The target is a bacterial ASCH domain-containing protein.

Target sequence: MEDLFDEEPKNFIISIKPNYALKIIDGVKTVELRRRFPVDNIKGGKVIVYASSPIKEIIGYAIIESVEKLSVAKLWRKYNKEACVEKDFFNTYFEGVEEGYAVSLSHPVKLELPIDVKSLEKKYKISAPQSYCYASAKILKAIGV

Starting minibinder sequence: QRQEARSAILQELRRILLALQDIFADELDKREEENGDGDDEDDEAAEFLYRIIYLLIRAVDDALRQ

Predicted complex (target, then binder):
């Protein structure tokens, strides 16, 4: 019998600096590192990529393959290359925490027509997240998923 | 033959533009930390250049699809 607590995977909109956002959509950056990220019911979910200021657009999405909670030291050793992150930036980002999260991504899809933040706010009533938020069915339909 | 050479040139140009964007991203981060208000005219110029590089990357992507 299927476990009734296993629901459909959650979908997210993440805010990320534009240069890293492009690397995700290119398939070069296959791991996103976070101080906090949900671990329940997320494998197979979509991560909608919002390239932050000064671009301010949804540019594509990718599929979550896994999320691992690891010590900061292990995050660097295992994923620094796949995260496309420099040591100084990594150390500053994880300052003050002992563990973080590696979000493994696959199947990146680039939107032909990006969705700017004004369209998000007017048409979909969504504010751009500071870090991440859950994606509604409405925005998923808008990007063709 | 010519299509393969064109594609290789466009891909190399794209790589260069991405490298430039990494440099400008670092510069923008340093300016935000030091200034904090975002009304600096130099900050507006840096953001404009960053957006121009992004648009160039988009144009290269369009050319690669042809």
């Amino acid at each position: 019998m299927e476990d009734l607590f296993d629901e459909e995977p959650k979908n997210f909109i993440i805010s990320i600096k534009p240069n890293y956002a492009l690397k995700i959509i290119d398939g070069v950056k296959t791991v996103e590192l976070r101080r906090r990220f949900p671990v329940d019911n997320i494998k197979g979910g979509k991560v909608i990529v919002y390239a932050s200021s000064p671009i301010k657009e949804i540019i594509g999405y990718a599929i979550i393959e896994s999320v691992e909670k690891l010590s900061v030291a292990k995050l660097w050793r295992k994923y620094n290359k796949e995260a496309c992150v420099e040591k100084d930036f990594f150390n500053t980002y994880f300052e003050g925490v002992e563990e973080g999260y590696a979000v493994s991504l696959s199947h990146p899809v680039k939107l032909e027509l990006p969705i700017d933040v004004k369209s998000l706010e007017k048409k979909y009533k969504i504010s751009a997240p500071q870090s991440y938020c859950y994606a509604s069915a409405k925005i998923l339909k808008a990007i063709g998923v | 033959q010519r299509q393969e050479a064109r594609s290789a040139i466009l891909q190399e140009l794209r790589r260069i533009l991405l490298a430039l964007q990494d440099i400008f991203a670092d510069e923008l981060d340093k300016r935000e930390e030091e200034n904090g208000d975002g009304d600096d005219e130099d900050d507006e110029a840096a953001e404009f250049l960053y957006r121009i590089i992004y648009l160039l990357i988009r144009a290269v992507d369009d050319a690669l699809r042809q």

Every structure and every statement about binding here comes from prediction, not measurement.

## Trial 1: Ala5 and Asp26

What does A5E/D26R do, adding one charge and reversing another on the binder's first helix?

Result: Predicted binding is essentially unchanged, and the starting design remains the parent. Neither original residue has a lasting contact with the target. The variant cannot be placed reliably, so the new side chains' contacts are unknown.

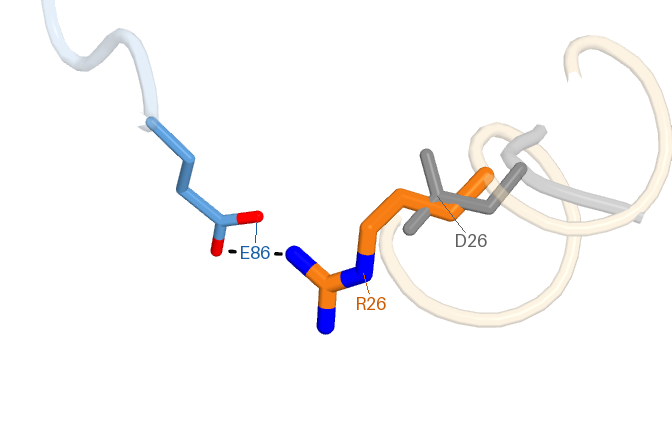
D26R is shown with target Glu86, with the old side chain gray, the new one orange and target residues blue. Throughout, dashed lines are the polar contacts of just the one model drawn; the description keeps to bonds found in a majority of the models.

## Trial 2: Glu47 and Tyr54

On the second helix, how does E47R/Y54F fare, reversing a charge and removing a hydroxyl?

Result: The pair is predicted to impair binding and is dropped. In the parent, Glu47 rests against target Pro54, while Tyr54 lies against target Leu22 and Ile55 and hydrogen-bonds to Glu57. The variant has no dependable modelled position, and this trial alone cannot assign blame to either mutation.

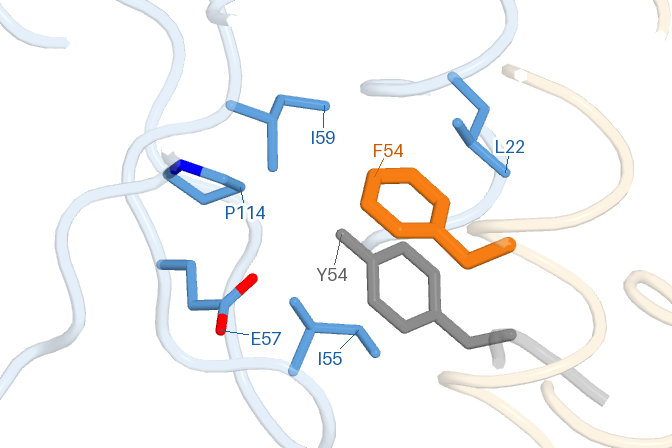
Y54F is shown with target Leu22, Ile55, Glu57, Ile59 and Pro114.

## Trial 3: Asp22 and Tyr54

What if D22K/Y54A turns an acid into a base and removes an aromatic ring?

Result: This is computed to be unfavorable, and the parent stays. The parent's Asp22 hydrogen-bonds to target Asn19 and forms a salt bridge with Lys23. Lysine might repel Lys23, and alanine would cover less of the nonpolar patch beneath binder Tyr54, but the variant's geometry is too uncertain to confirm either idea.

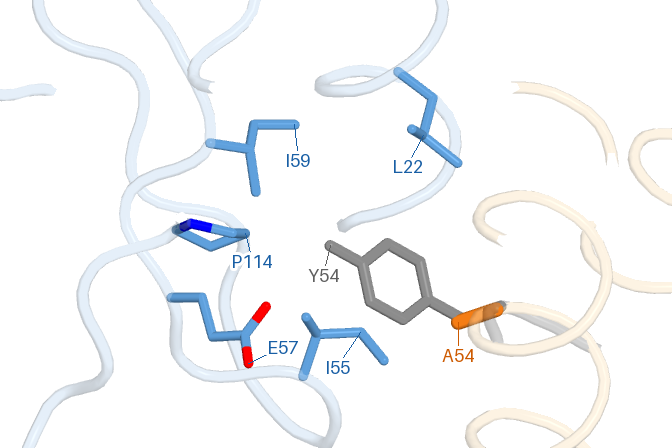
Y54A, laid onto the parent's pose, is shown with target Leu22, Ile55 and Glu57.

## Trial 4: Asp26

Does D26R make a difference by itself?

Result: Expected affinity stays about level, and the mutation is not kept. Neither aspartate nor arginine at binder position 26 engages the target consistently, which probably explains the tolerance. Binder Leu18 loses its contact with target Leu22, at no evident cost.

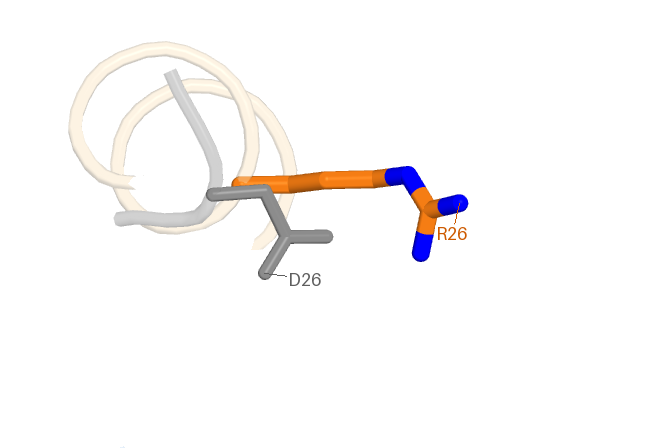
D26R is shown with no target residue near enough to draw.

## Trial 5: Tyr50 and Ile57

What follows from Y50R/I57L, which trades a ring for a charge and rearranges a nonpolar side chain?

Result: The mutations are expected to reduce affinity and are discarded. Binder Tyr50 nestles among target Pro18, Pro54 and Ile55 and hydrogen-bonds to the Asn19 backbone, whereas binder Ile57 only grazes target Leu22. Losing the ring seems the likelier cause, though it is not isolated and the new contacts are unresolved.

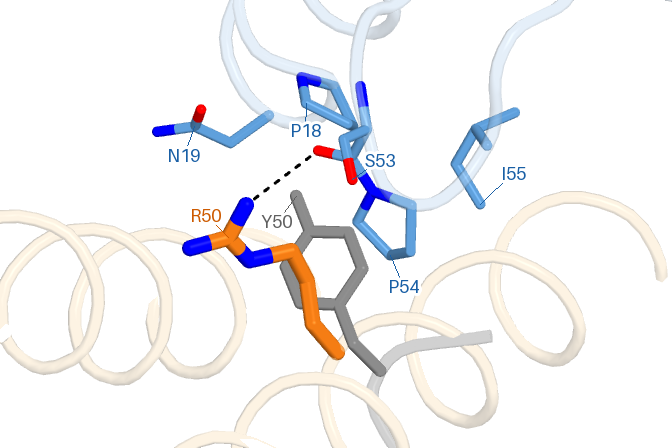
Y50R is shown with target Pro18, Asn19, Pro54 and Ile55.

## Trial 6: Glu47

How does the charge reversal E47R behave alone?

Result: It is predicted to diminish binding, so Glu47 stays. This mutation could therefore account for trial 2 without Y54F being at fault. The contacts do not explain why: the glutamate touches target Pro54 without forming a salt bridge, and the arginine variant cannot be positioned with confidence.

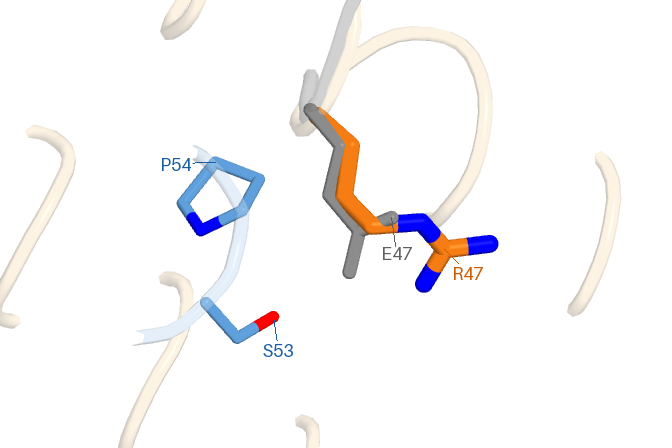
E47R is shown with target Ser53 and Pro54.

## Trial 7: Gln21 and Asp29

What happens when Q21I/D29F makes two polar positions on the first helix hydrophobic?

Result: The pair is predicted to improve binding and becomes the parent. Gln21 only brushes target Asn19 and Leu22, whereas Ile21 settles against Asn19. Phe29 gives up the aspartate's salt bridge to target Lys17 and lies against Lys17 and Pro18. Binder Ala25 also gains contact with target Asn19, and binder Leu28 with target Pro54. Broader packing plausibly outweighs the lost charge pair, though neither mutation can be credited alone.

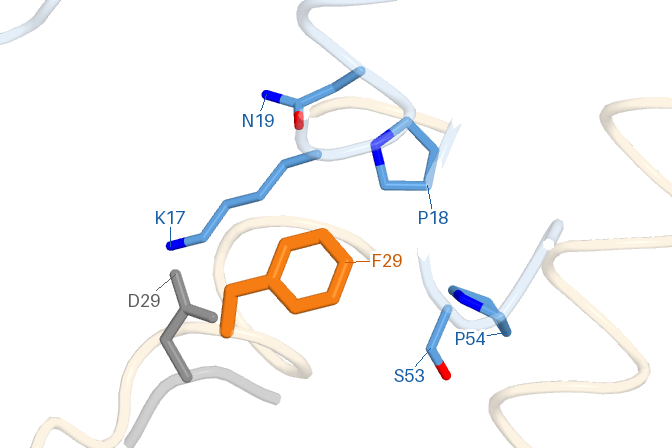
D29F is shown with target Lys17, Pro18, Asn19 and Pro54.

## Trial 8: Glu32

What comes of E32S, a change from an acid to a small, neutral side chain?

Result: The mutation is computed to be roughly neutral and is left behind. Binder position 32 makes no persistent contact with the target before or after.

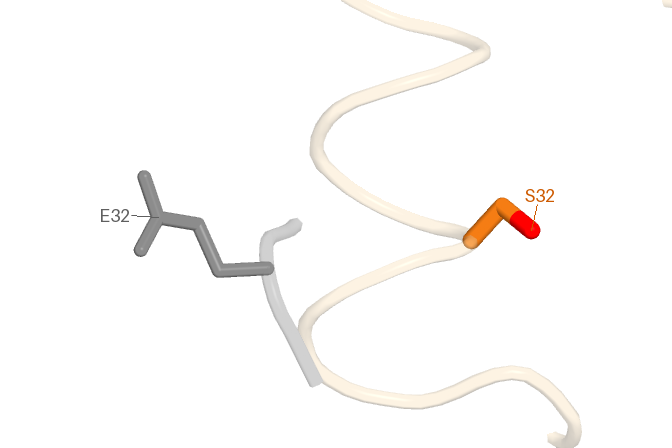
E32S is shown with the parent laid onto the new pose and no target residue close enough to draw.

## Trial 9: Leu18 and Asp22

How does the binder respond to the neutral polar side chains of L18Q/D22S?

Result: They are predicted to impair binding severely and are rejected. In the parent, Leu18 leans on target Leu22 and Asp22 pairs with target Lys23. Giving up nonpolar contact and a salt bridge together could explain the size of the loss, although no trustworthy pose shows what replaces them.

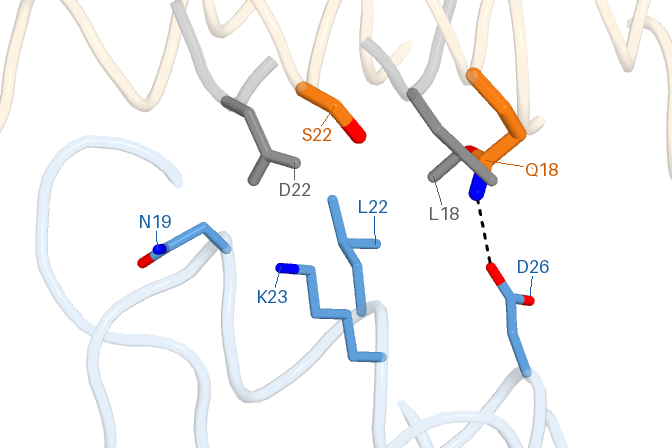
L18Q/D22S is shown with target Asn19, Leu22, Lys23 and Asp26.

## Trial 10: Arg58

What is the effect of R58Y, which puts a ring in place of a long, flexible cation?

Result: It is computed to be unfavorable, and Arg58 is retained. The arginine hydrogen-bonds to the backbone of target Leu111 and Glu112 and touches Pro114. Tyrosine sits against Lys110 and Pro114 without those bonds, while binder Ile21 and Leu28 lose their packing. The ring apparently cannot replace arginine's far-reaching hydrogen-bond donors.

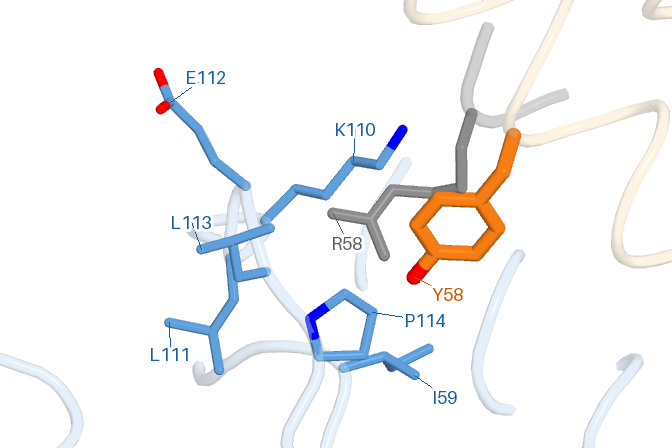
R58Y is shown with target Lys110, Leu111, Glu112 and Pro114.

## Trial 11: Asp61

Does it matter if D61E keeps the charge and adds one methylene?

Result: The mutation is expected to reduce affinity, so Asp61 stays. Both acids form a salt bridge with target Lys110, and glutamate also lies against that lysine. However, the longer side chain brings its charge near target Asp26, so repulsion is a likely cause.

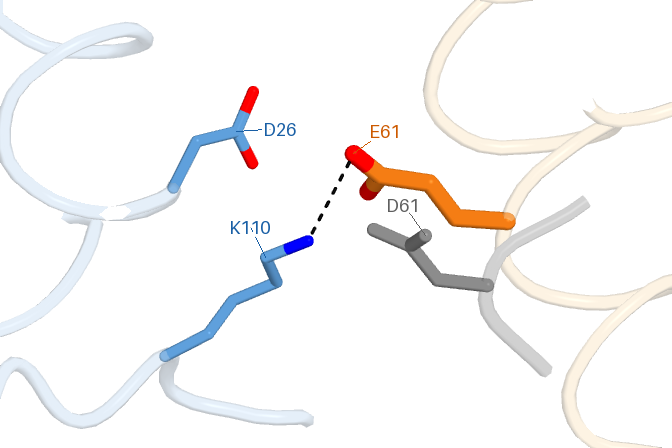
D61E is shown with target Asp26 and Lys110.

## Trial 12: Leu28 and Phe29

Where does L28F/F29Y lead, with a new ring and a new hydroxyl side by side?

Result: Predicted binding hardly moves, and the parent stands. Phe28 meets target Pro54 as leucine does. Tyr29 keeps contact with target Lys17, loses Pro18 and hydrogen-bonds to the Ser53 backbone, while binder Ile21 slips off target Asn19. The gains and losses may simply cancel.

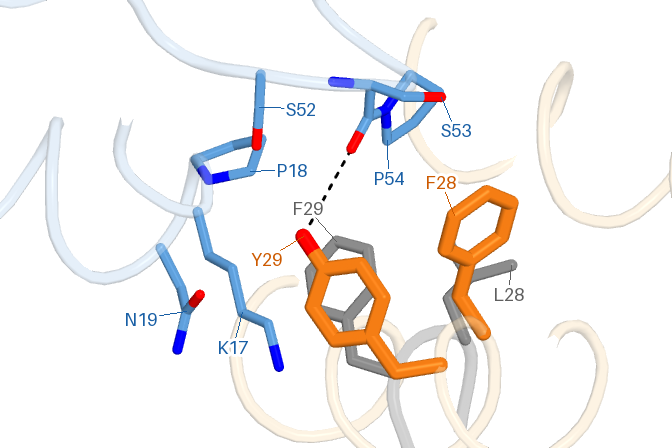
L28F/F29Y is shown with target Lys17, Pro18, Ser53 and Pro54.

## Trial 13: Asp22 and Tyr50

What if D22G/Y50S shrinks a residue on each helix?

Result: The pair is predicted to diminish binding greatly and is set aside. Glycine cannot form Asp22's salt bridge with target Lys23 and generally destabilizes helices. Serine is too small to span target Pro18, Pro54 and Ile55 as Tyr50 does. Any of these may contribute, but the variant's placement is uncertain.

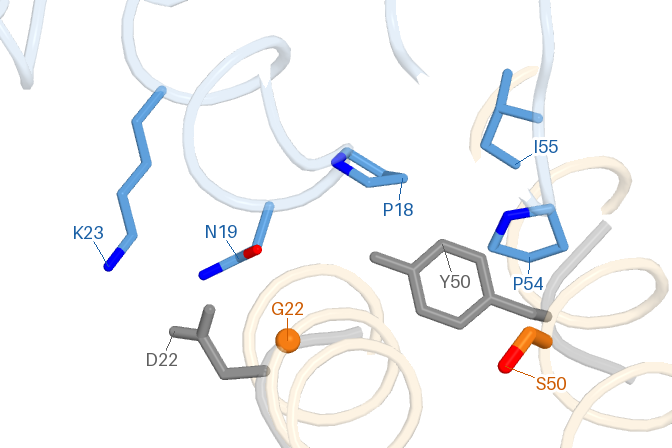
D22G/Y50S is shown with target Pro18, Asn19, Lys23, Pro54 and Ile55.

## Trial 14: Arg14 and Phe29

How does R14H/F29A fare, shortening two well-separated side chains on the first helix?

Result: The combination is computed to be unfavorable and is not adopted. His14 touches and hydrogen-bonds to target Asp26 but lacks arginine's salt bridge. Ala29 scarcely reaches target Lys17, where phenylalanine covers Lys17 and Pro18. Binder Arg51, Tyr54 and Ile57 gain packing, but Ala25 and Leu28 lose theirs, and Tyr54 loses its bond to target Glu57. A looser hold by the first helix, from either mutation, may be responsible.

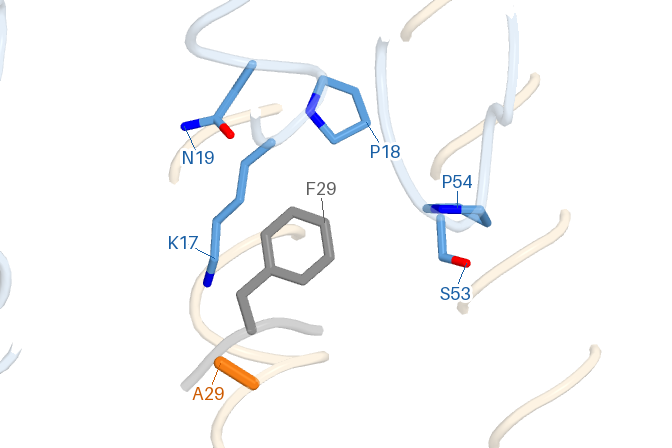
F29A is shown with target Lys17, Pro18, Asn19 and Pro54.

## Trial 15: Tyr54

What does Y54F do on its own, removing only the hydroxyl?

Result: It is expected to enhance affinity, and the variant becomes the parent. The hydrogen bond to target Glu57 goes, but the ring keeps Leu22 and Ile55 and adds Pro18 and Ile59. Binder Tyr50 gains a hydrogen bond to target Asn19 and yields its Ile55 contact to binder Arg51, while binder Leu28 leaves target Pro54. This largely nonpolar patch seems to suit a plain ring better.

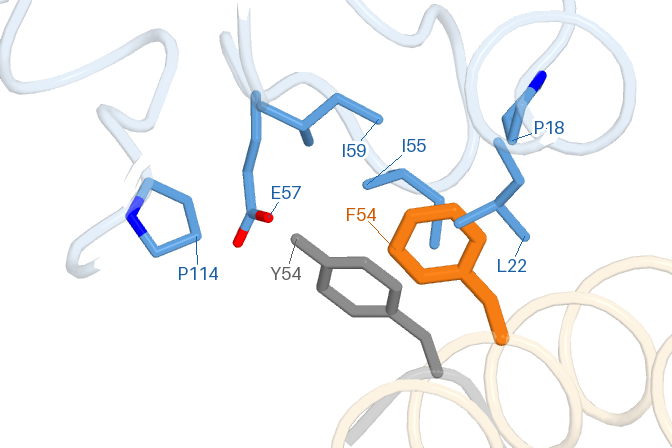
Y54F is shown with target Pro18, Leu22, Ile55, Glu57 and Ile59.

## Trial 16: Leu18 and Phe29

What about L18M/F29H, which introduces a flexible nonpolar chain and a smaller, polar ring?

Result: Together they are predicted to boost binding, and both are carried forward. In this parent, Leu18 only skims target Leu22 and Asp26, whereas Met18 fits against Leu22 and Lys23. Phe29 is by now modelled against target Phe89 and Thr92, and His29 keeps those partners. Methionine's reach is a plausible explanation, but the mutations are not tested separately.

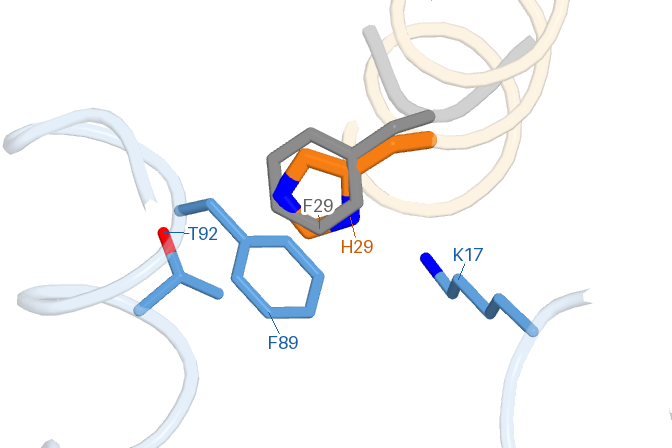
F29H is shown with target Lys17, Phe89 and Thr92.

## Trial 17: Leu49

Does anything change when L49Q makes a position on the second helix polar?

Result: Affinity is expected to remain much the same, and the parent is kept. Neither side chain has a stable contact with the target. Binder His29 and Glu33 lose their contacts with target Thr92, which suggests that these contribute little.

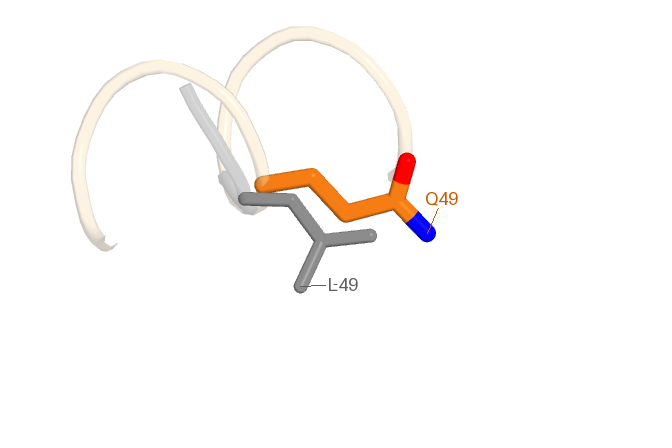
L49Q is shown without target residues, as none is close enough.

## What the target wants

The best design carries L18M/Q21I/D29H/Y54F. Its interface is modelled with confidence, and it is predicted to bind far better than the starting design.

Final sequence: QRQEARSAILQELRRILMALIDIFADELHKREEENGDGDDEDDEAAEFLYRIIFLLIRAVDDALRQ

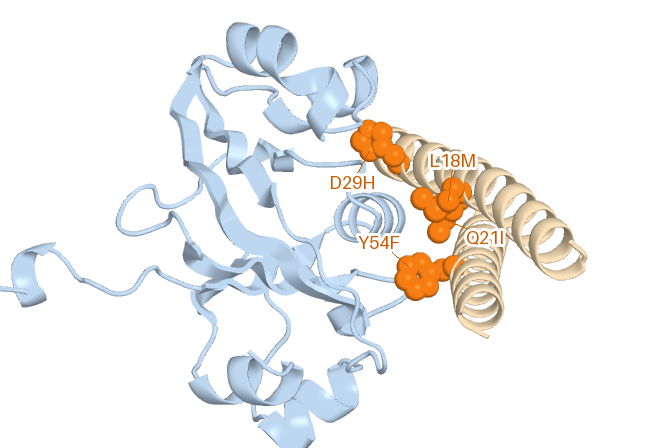
The final complex is shown with the target pale blue, the binder pale orange and side chains that differ from the start as orange spheres.

The predictions favor aromatic rings over the nonpolar surface formed by target Pro18, Leu22, Pro54, Ile55 and Ile59. Phenylalanine is preferred to tyrosine at binder position 54, the only gain traced to a single mutation. Binder Tyr50 combines ring packing with hydrogen bonding to target Asn19, and binder Arg51 and Ile57 add further cover.

On the first helix, they favor nonpolar Met18 against target Leu22 and Lys23, Ile21 and Ala25 against target Asn19, and a ring at binder position 29, where phenylalanine, tyrosine and histidine all appear acceptable. The evidence for positions 18, 21 and 29 comes from paired mutations.

Around this center, the favored design matches charges: binder Arg14 with target Asp26, binder Asp22 with target Lys23, binder Arg58 with target Glu57, and the short binder Asp61 with target Lys110.

In the binder, the predictions argue against arginine at 47, tyrosine at 58 and glutamate at 61. Every combination that removes Arg14, Asp22 or the ring at 50 or 54 is also computed to be unfavorable. The changes tried at positions 5, 26, 32 and 49, which lack lasting target contacts in their parents, offer no predicted gain.